# Fitting a nanobody to the strands of a Streptomyces polyketide cyclase

A surface built from β-strands poses an awkward chemical problem. Its backbone is largely occupied in hydrogen bonds with itself, so a binder depends heavily on whatever side chains point outward. On this polyketide cyclase from Streptomyces, the strands and neighboring loops of the site mixed glutamates and arginines with threonines, glycines and a few leucines. A binder had to cover nonpolar surface without stranding the charges around it.

The target sequence, possibly a single domain of the protein, was: MTATEHEIFVNVPVQNVWATLTDPAHRQRWYGAGELTVEVEEPMRTFAFRSGSGLVGFTLQIGPGGTRVLLRETERSPRDWDAALAEISEVAQSLS

The starting design, a 117-residue nanobody, was: EVQLVESGGGLVQTGGSLRLSCTASGSISSFFFMGWYRQVPGTQYELVAGILRSGSPLYEDSVKGRFTISRDNAKNTLYLQMNSLKPEDTGMYYCAGWIFRDGSDSWGQGTQVTVSS

In silico complex, binder last:
């Protein structure tokens, strides 16, 4: 609908993706500097934080040989999420 | 799948009030986020107010102090109390809920709010 959705698959364990999303040092690579207001943090499963008047949420699922990463925005933003997800994939792979 | 149905829209004069209701076909307690969106034809949807599963509300700046979002989990209903209405509040208002899983977000059909000058 009006919300945005993006999906990638990264050939790494879910722990690598989780660290990429939740560690502030890694987050600078795909999101930028600054603090997040984290609203949902369910380890290895769901990470969601405030963005504008809504939320951005990541859902992780273990799949064959890797991790499925689903991103949803409750309110569309100007951020280039295709580029951000590419950075998330690169960082998560580098942690192996 | 939870279905959402909005009601309570209508025609009101500037300065007036309306209370929107969004009734769900099932439990709303599992939504991490529920929101009220509005759209003027030919424009993008605008998130007006949101409410977290914890009950904490979030508001767009243009409605702060005038609108109040709330929910009643026992009645599976989300509310938007709109006070001090202005002509720029005119639009179709939609209720939506997010669980952040495939096929889990839900949207209503909308209710029209028209504010006359």
């Amino acid at each position: 609908m009006t919300a945005t959705e993006h999906e990638i698959f990264v050939n790494v364990p879910v722990q690598n993706v989780w660290a990429t999303l939740t560690d502030p040092a890694h987050r600078q690579r795909w999101y930028g500097a600054g603090e997040l207001t984290v609203e949902v943090e369910e380890p290895m499963r769901t990470f969601a934080f405030r963005s504008g008047s809504g939320l951005v949420g990541f859902t992780l699922q273990i799949g064959p040989g890797g991790t499925r990463v689903l991103l949803r925005e409750t309110e569309r933003s100007p951020r280039d999420w295709d580029a951000a997800l590419a950075e998330i994939s690169e960082v998560a792979q580098s942690l192996s | 799948e939870v279905q959402l149905v909005e009601s309570g829209g209508g025609l009101v004069q500037t300065g007036g009030s309306l209370r929107l209701s969004c009734t769900a076909s099932g439990s709303i307690s599992s939504f991490f986020f529920m929101g009220w969106y509005r759209q003027v034809p030919g424009t993008q949807y605008e998130l007006v107010a949101g409410i977290l599963r914890s009950g904490s509300p979030l508001y767009e700046d243009s409605v702060k102090g005038r609108f109040t979002i709330s929910r009643d989990n026992a009645k599976n209903t989300l509310y938007l109390q709109m006070n001090s209405l202005k002509p720029e509040d005119t639009g179709m208002y939609y209720c939506a809920g997010w669980i952040f899983r495939d096929g889990s977000d839900s949207w209503g059909q909308g209710t029209q709010v028209t504010v006359s000058s």

All structures and changes in binding described here came from computation, not from experiment. Residues were numbered sequentially along each chain, without an antibody numbering scheme. Each step made one substitution in the baseline, the best design up to that point. The first baseline was the starting design, which the modelling could not place on the target with confidence.

## Step 1: D105E

D105E, in the nanobody's CDR3, was predicted to be neutral. Glutamate kept the negative charge and extended its reach by one methylene group. Neither version had a reliable pose, so there were no contacts to interpret, and the baseline stayed as it was.

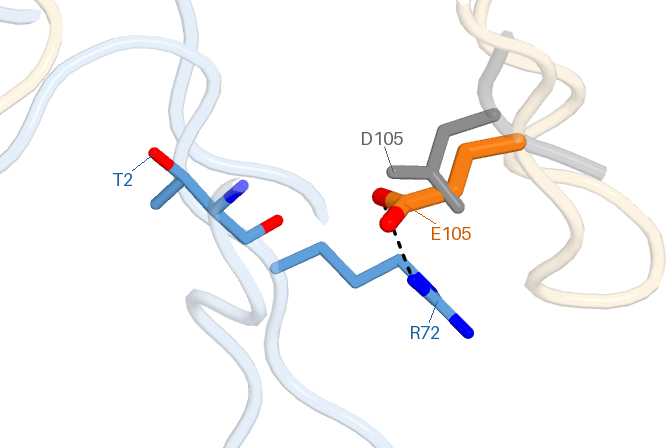
D105E is shown near target T2 and R72, with the old side chain gray, the new one orange and target residues blue, as in all the close-ups. Only one of the repeated predictions is pictured each time, with dashes for its possible hydrogen bonds; the discussion ignores those that don't recur across predictions.

## Step 2: W98Y

With W98Y, also in CDR3, predicted affinity remained about the same. The smaller tyrosine ring lay against target T74, but the tryptophan had no dependable placement to compare it with. This contact brought no evident advantage, and the substitution was not kept.

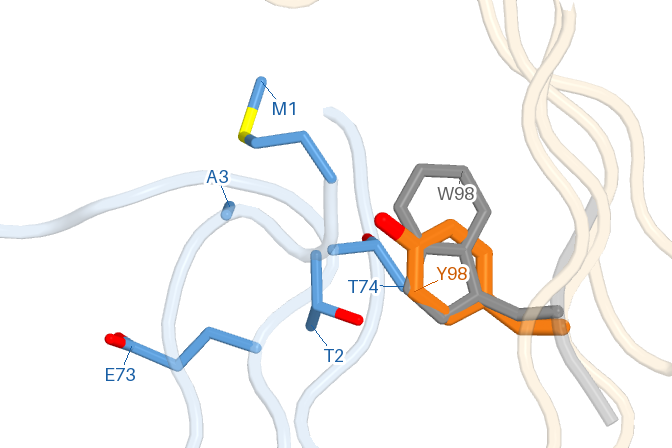
W98Y is shown with target M1, T2, A3, E73 and T74.

## Step 3: L58Y

The CDR2 variant L58Y was predicted to bind more weakly. It exchanged a branched aliphatic side chain for a longer, rigid aromatic one. The pose was uncertain both before and after, so contacts could not explain the decline. Leucine stayed.

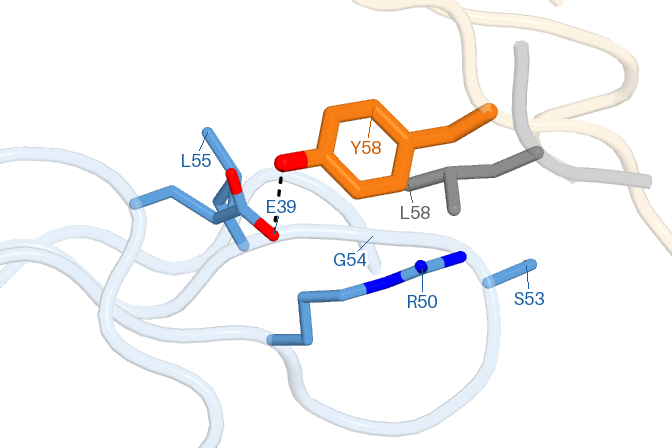
L58Y is shown with target E39, R50, S53, G54 and L55.

## Step 4: F100I

The modelled interaction got weaker with F100I in CDR3. Isoleucine preserved hydrophobicity but gave up the flat face of the ring and added a branch close to the backbone. With neither design reliably placed, it was unclear which difference mattered. The starting design remained the baseline.

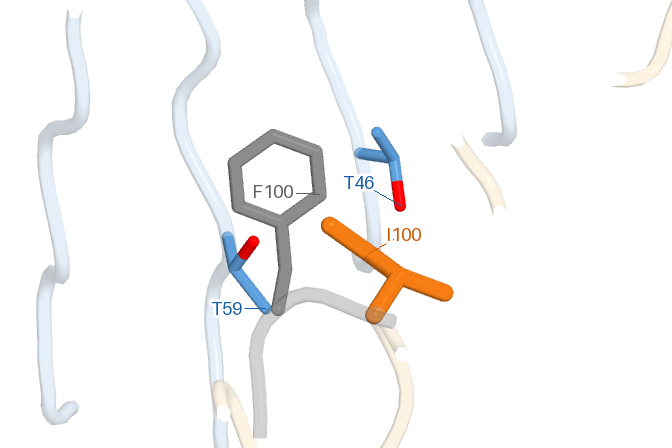
F100I is shown with target T46 and T59, with the old binder laid onto the new pose.

## Step 5: Y59D

Predicted affinity rose sharply with Y59D in CDR2. The nanobody now had a credible pose, although the new aspartate only grazed target S53. So slight a contact could hardly explain so large a gain. Removing the bulky ring, or adding a short polar group, may have allowed CDR2 to settle against the target.

Y59D became the baseline. In its pose, nanobody F33, L52, L58 and F100 gathered around target L55, while nanobody R101 and D105 formed salt bridges with target E42 and R72, respectively.

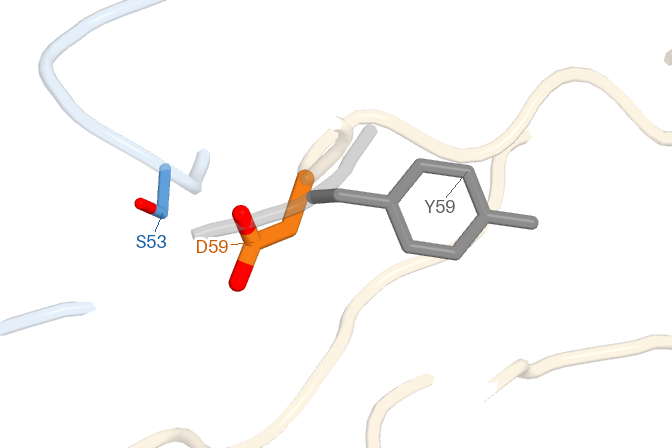
Y59D is shown with target S53.

## Step 6: L58Y

Tried on the D59 baseline, L58Y was predicted to be strongly deleterious. The CDR2 leucine had rested on target G54 and L55, and with tyrosine the pose became unreliable. Glycine has no side chain and lets a partner come very close to the backbone, so a rigid ring may have been too hard to accommodate there. Tyrosine had now been set aside in both backgrounds.

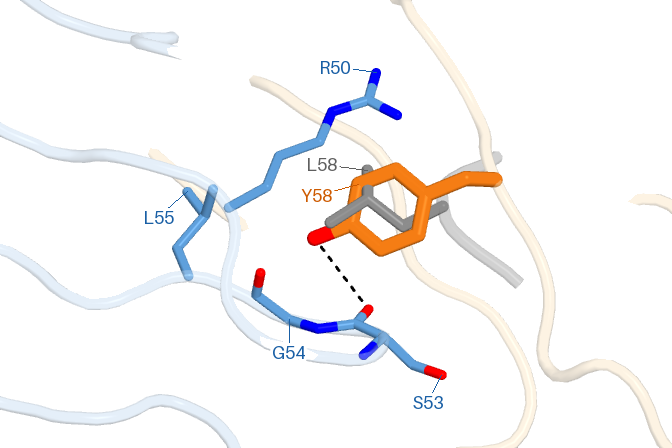
L58Y is shown with target R50, S53, G54 and L55.

## Step 7: F100P

F100P lowered predicted affinity. The CDR3 phenylalanine had covered target L55, G57 and T74, and its backbone had formed a hydrogen bond with target T59. Proline, which lacks both the aromatic ring and a backbone NH, lost these contacts and lay against target T46.

The whole pose shifted. Nanobody F32 reached target T46, the backbone of nanobody P57 bonded to target R50, and nanobody R53 replaced R101 as the salt-bridge partner of target E42. Nanobody L47 also left target S53. The new contacts apparently did not make up for the old ones, and F100 was retained.

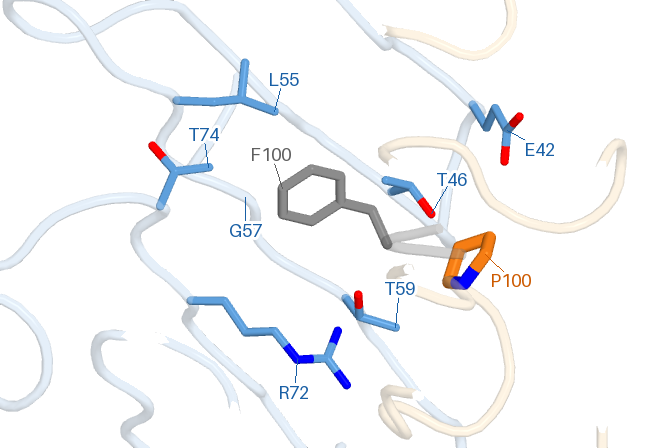
F100P is shown with target E42, T46, L55, G57, T59, R72 and T74.

## Step 8: D59E

The design carrying D59E in CDR2 was predicted to bind more weakly. Glutamate brushed target S53 just as aspartate had, but nanobody L47 lost its packing against that serine. Since the charge was unchanged, the extra length probably disturbed the local fit. Together with step 5, this suggested that the position suited a short side chain, and D59 stayed.

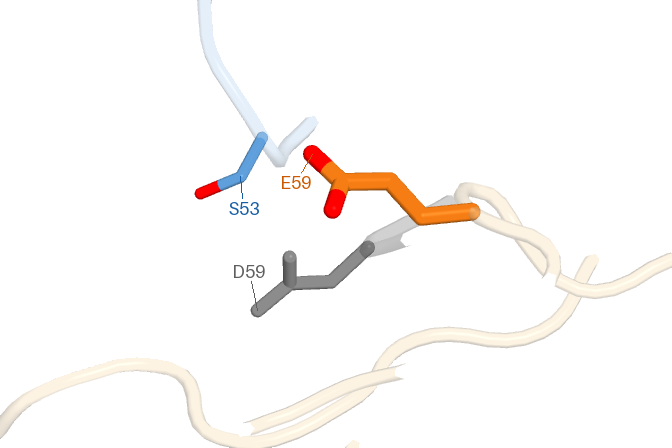
D59E is shown with target S53.

## Step 9: S104F

S104F, in CDR3, weakened the modelled interaction. Serine had made only marginal contact with target R72, and phenylalanine did no more. An aromatic ring can stack on an arginine, but this one added hydrophobic bulk without gaining such packing. The contacts offered no further explanation, and serine was kept.

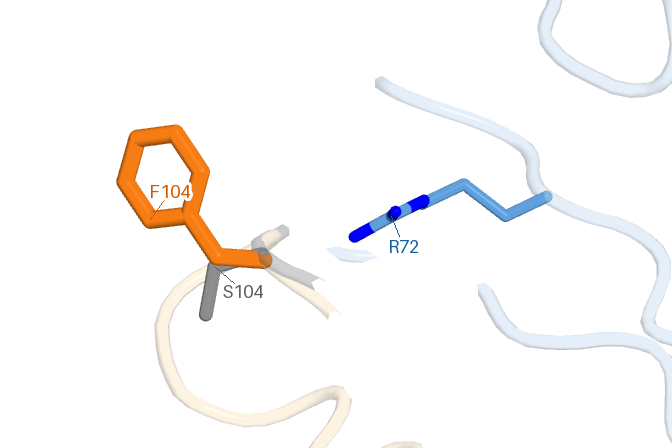
S104F is shown with target R72.

## Step 10: L52R

Predicted affinity fell steeply with L52R in CDR2. Leucine had packed against target E39 and L55, whereas the arginine variant could not be placed with confidence. A nearby glutamate might seem to invite a positive charge, but its side chain also has a nonpolar stem. The leucine probably served to cover that stem and the neighboring target leucine, and it remained in the baseline.

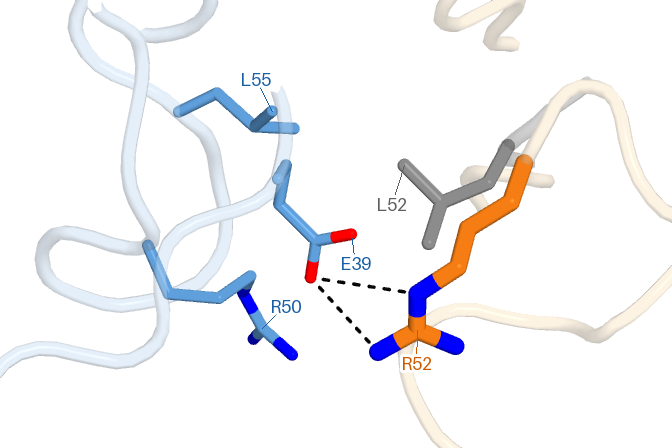
L52R is shown with target E39, R50 and L55.

## Step 11: R101Y

R101Y in CDR3 was predicted to be deleterious. Arginine had formed a salt bridge with target E42, despite lying near the like charge of target R45. Tyrosine removed both the attraction and the repulsion, and made only glancing contact with target R45, T46 and Q61. The salt bridge seemed to be worth more than the repulsion cost, so R101 stayed.

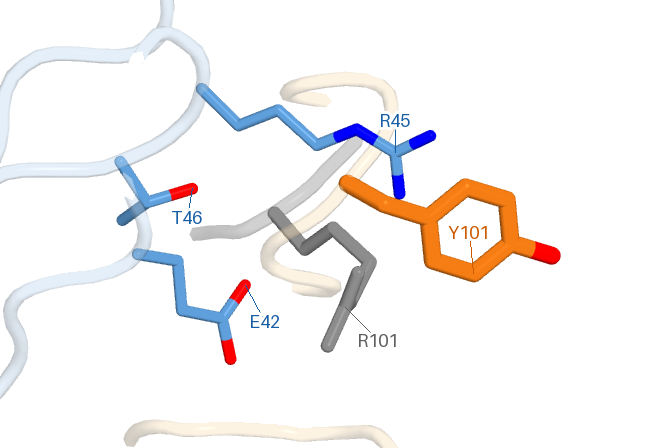
R101Y is shown with target E42, R45 and T46.

## Step 12: L52Q

With L52Q, the nanobody was predicted to bind far more weakly. As in step 10, the CDR2 leucine's contacts with target E39 and L55 gave way to an uncertain pose. Glutamine is uncharged and closer to leucine in size, so arginine's charge and length were unlikely to be the whole story. Both results pointed to a need for nonpolar packing, and leucine was again retained.

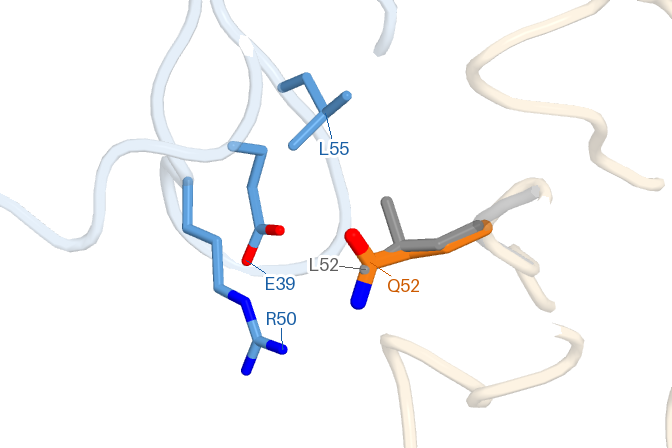
L52Q is shown with target E39, R50 and L55.

## Step 13: F33E

The modelled interaction became much weaker with F33E in CDR1. Phenylalanine had spanned target G54, L55 and T74, and no trustworthy pose survived its replacement. Glutamate probably removed useful packing while bringing a carboxylate to a patch with no positive charge to offset its loss of water. The baseline kept F33.

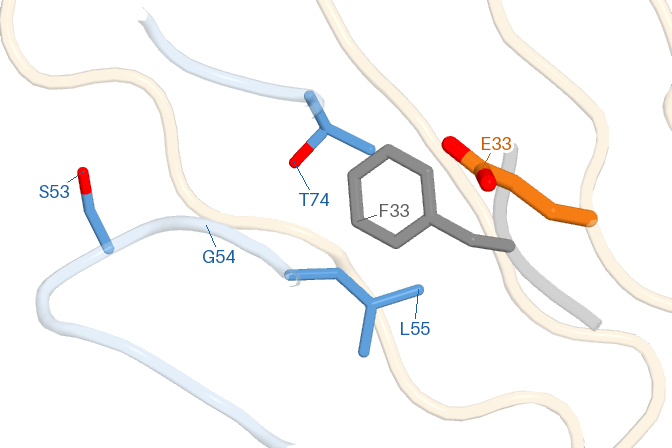
F33E is shown with target S53, G54, L55 and T74.

## Step 14: W98Y

On the D59 baseline, W98Y was predicted to bind more tightly. The CDR3 tryptophan had touched target A3, R72 and T74. Tyrosine kept only T74, but nearby nanobody F100 gained packing against target A48. The smaller ring may have let the loop seat better, even while making fewer contacts itself.

The same substitution had been predicted to be neutral in step 2, so its value apparently depended on Y59D being present. Y59D+W98Y became the baseline.

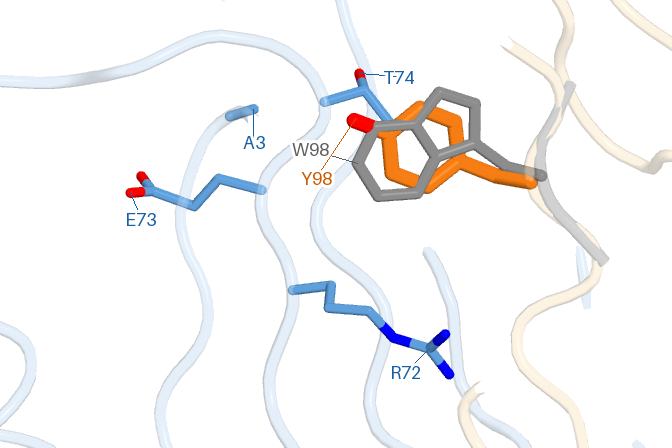
W98Y is shown with target A3, R72, E73 and T74.

## Step 15: L58M

Predicted affinity rose with L58M in CDR2. In this baseline, leucine already lay against target R50, S53, G54 and L55. Methionine preserved all of that packing and added a hydrogen bond from its backbone to target R50. Elsewhere, framework residue Q44 of the nanobody came to rest on target R76.

The new bond involved the main chain, so the side chain probably helped indirectly. Unbranched and flexible, methionine could have adapted to a close-fitting surface that tyrosine's ring could not. L58M was carried forward.

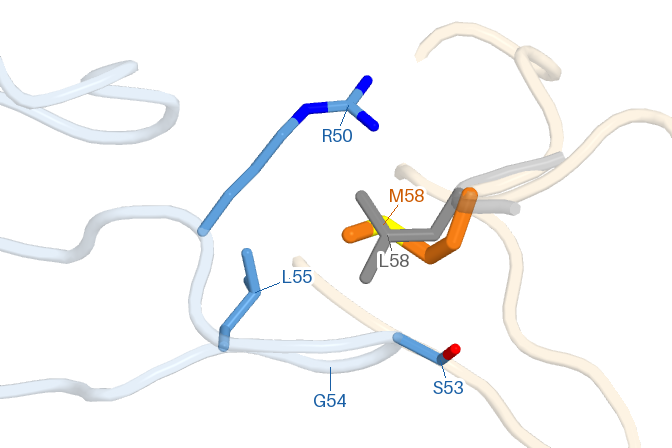
L58M is shown with target R50, S53, G54 and L55.

## Step 16: D105P

D105P in CDR3 was predicted to weaken binding. Aspartate had both packed against target R72 and formed a salt bridge with it, while proline hardly reached it. Losing the charge pair was the likeliest cause, though proline may also have constrained the loop. D105 was kept.

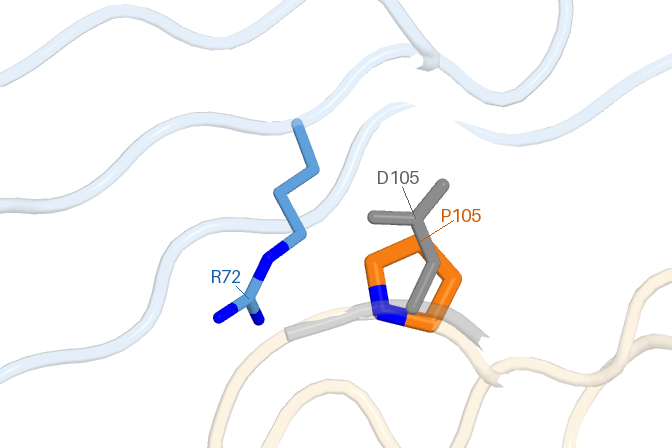
D105P is shown with target R72.

## The resulting design

The best design was Y59D+W98Y+L58M, with the sequence: EVQLVESGGGLVQTGGSLRLSCTASGSISSFFFMGWYRQVPGTQYELVAGILRSGSPMDEDSVKGRFTISRDNAKNTLYLQMNSLKPEDTGMYYCAGYIFRDGSDSWGQGTQVTVSS

It was predicted to bind far more tightly than the starting design, although confidence in its interface was only moderate. In this model, nanobody D59 formed a hydrogen bond with target S53, and F100 no longer packed against target A48.

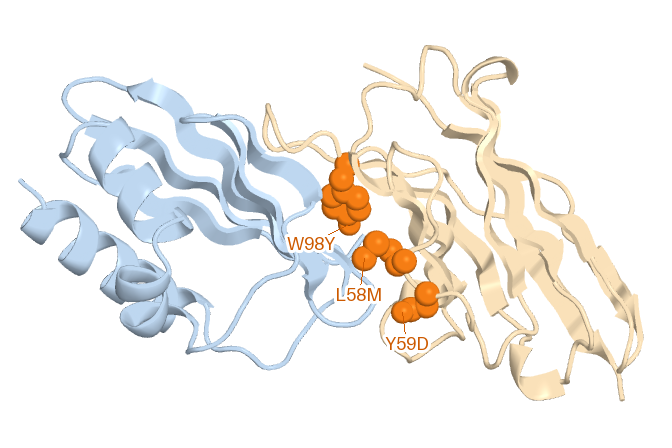
The whole final complex is shown with the target pale blue, the nanobody pale orange and the side chains that differ from the start as orange spheres.

## What this target wants from a binder

The predictions favored nonpolar cover for the patch around target G54, L55 and T74. On the nanobody, that meant phenylalanines at 33 and 100, leucine at 52 and a flexible methionine at 58, with backbone hydrogen bonds from F100 to target T59 and from M58 to target R50. A short aspartate at 59 brought the largest predicted gain, and once it was present, tyrosine was preferred to tryptophan at 98.

Around this center, the models favored complementary charges, with nanobody R101 facing target E42 and nanobody D105 facing target R72. Nanobody F32 and framework residues Y37, Q44, Y45, L47, Y94 and W107 also met the target, but their importance was not tested.

The predictions argued against charged or polar replacements at nanobody positions 33 and 52, tyrosine at 58, longer side chains at 59, isoleucine or proline at 100, phenylalanine at 104, and giving up either salt bridge.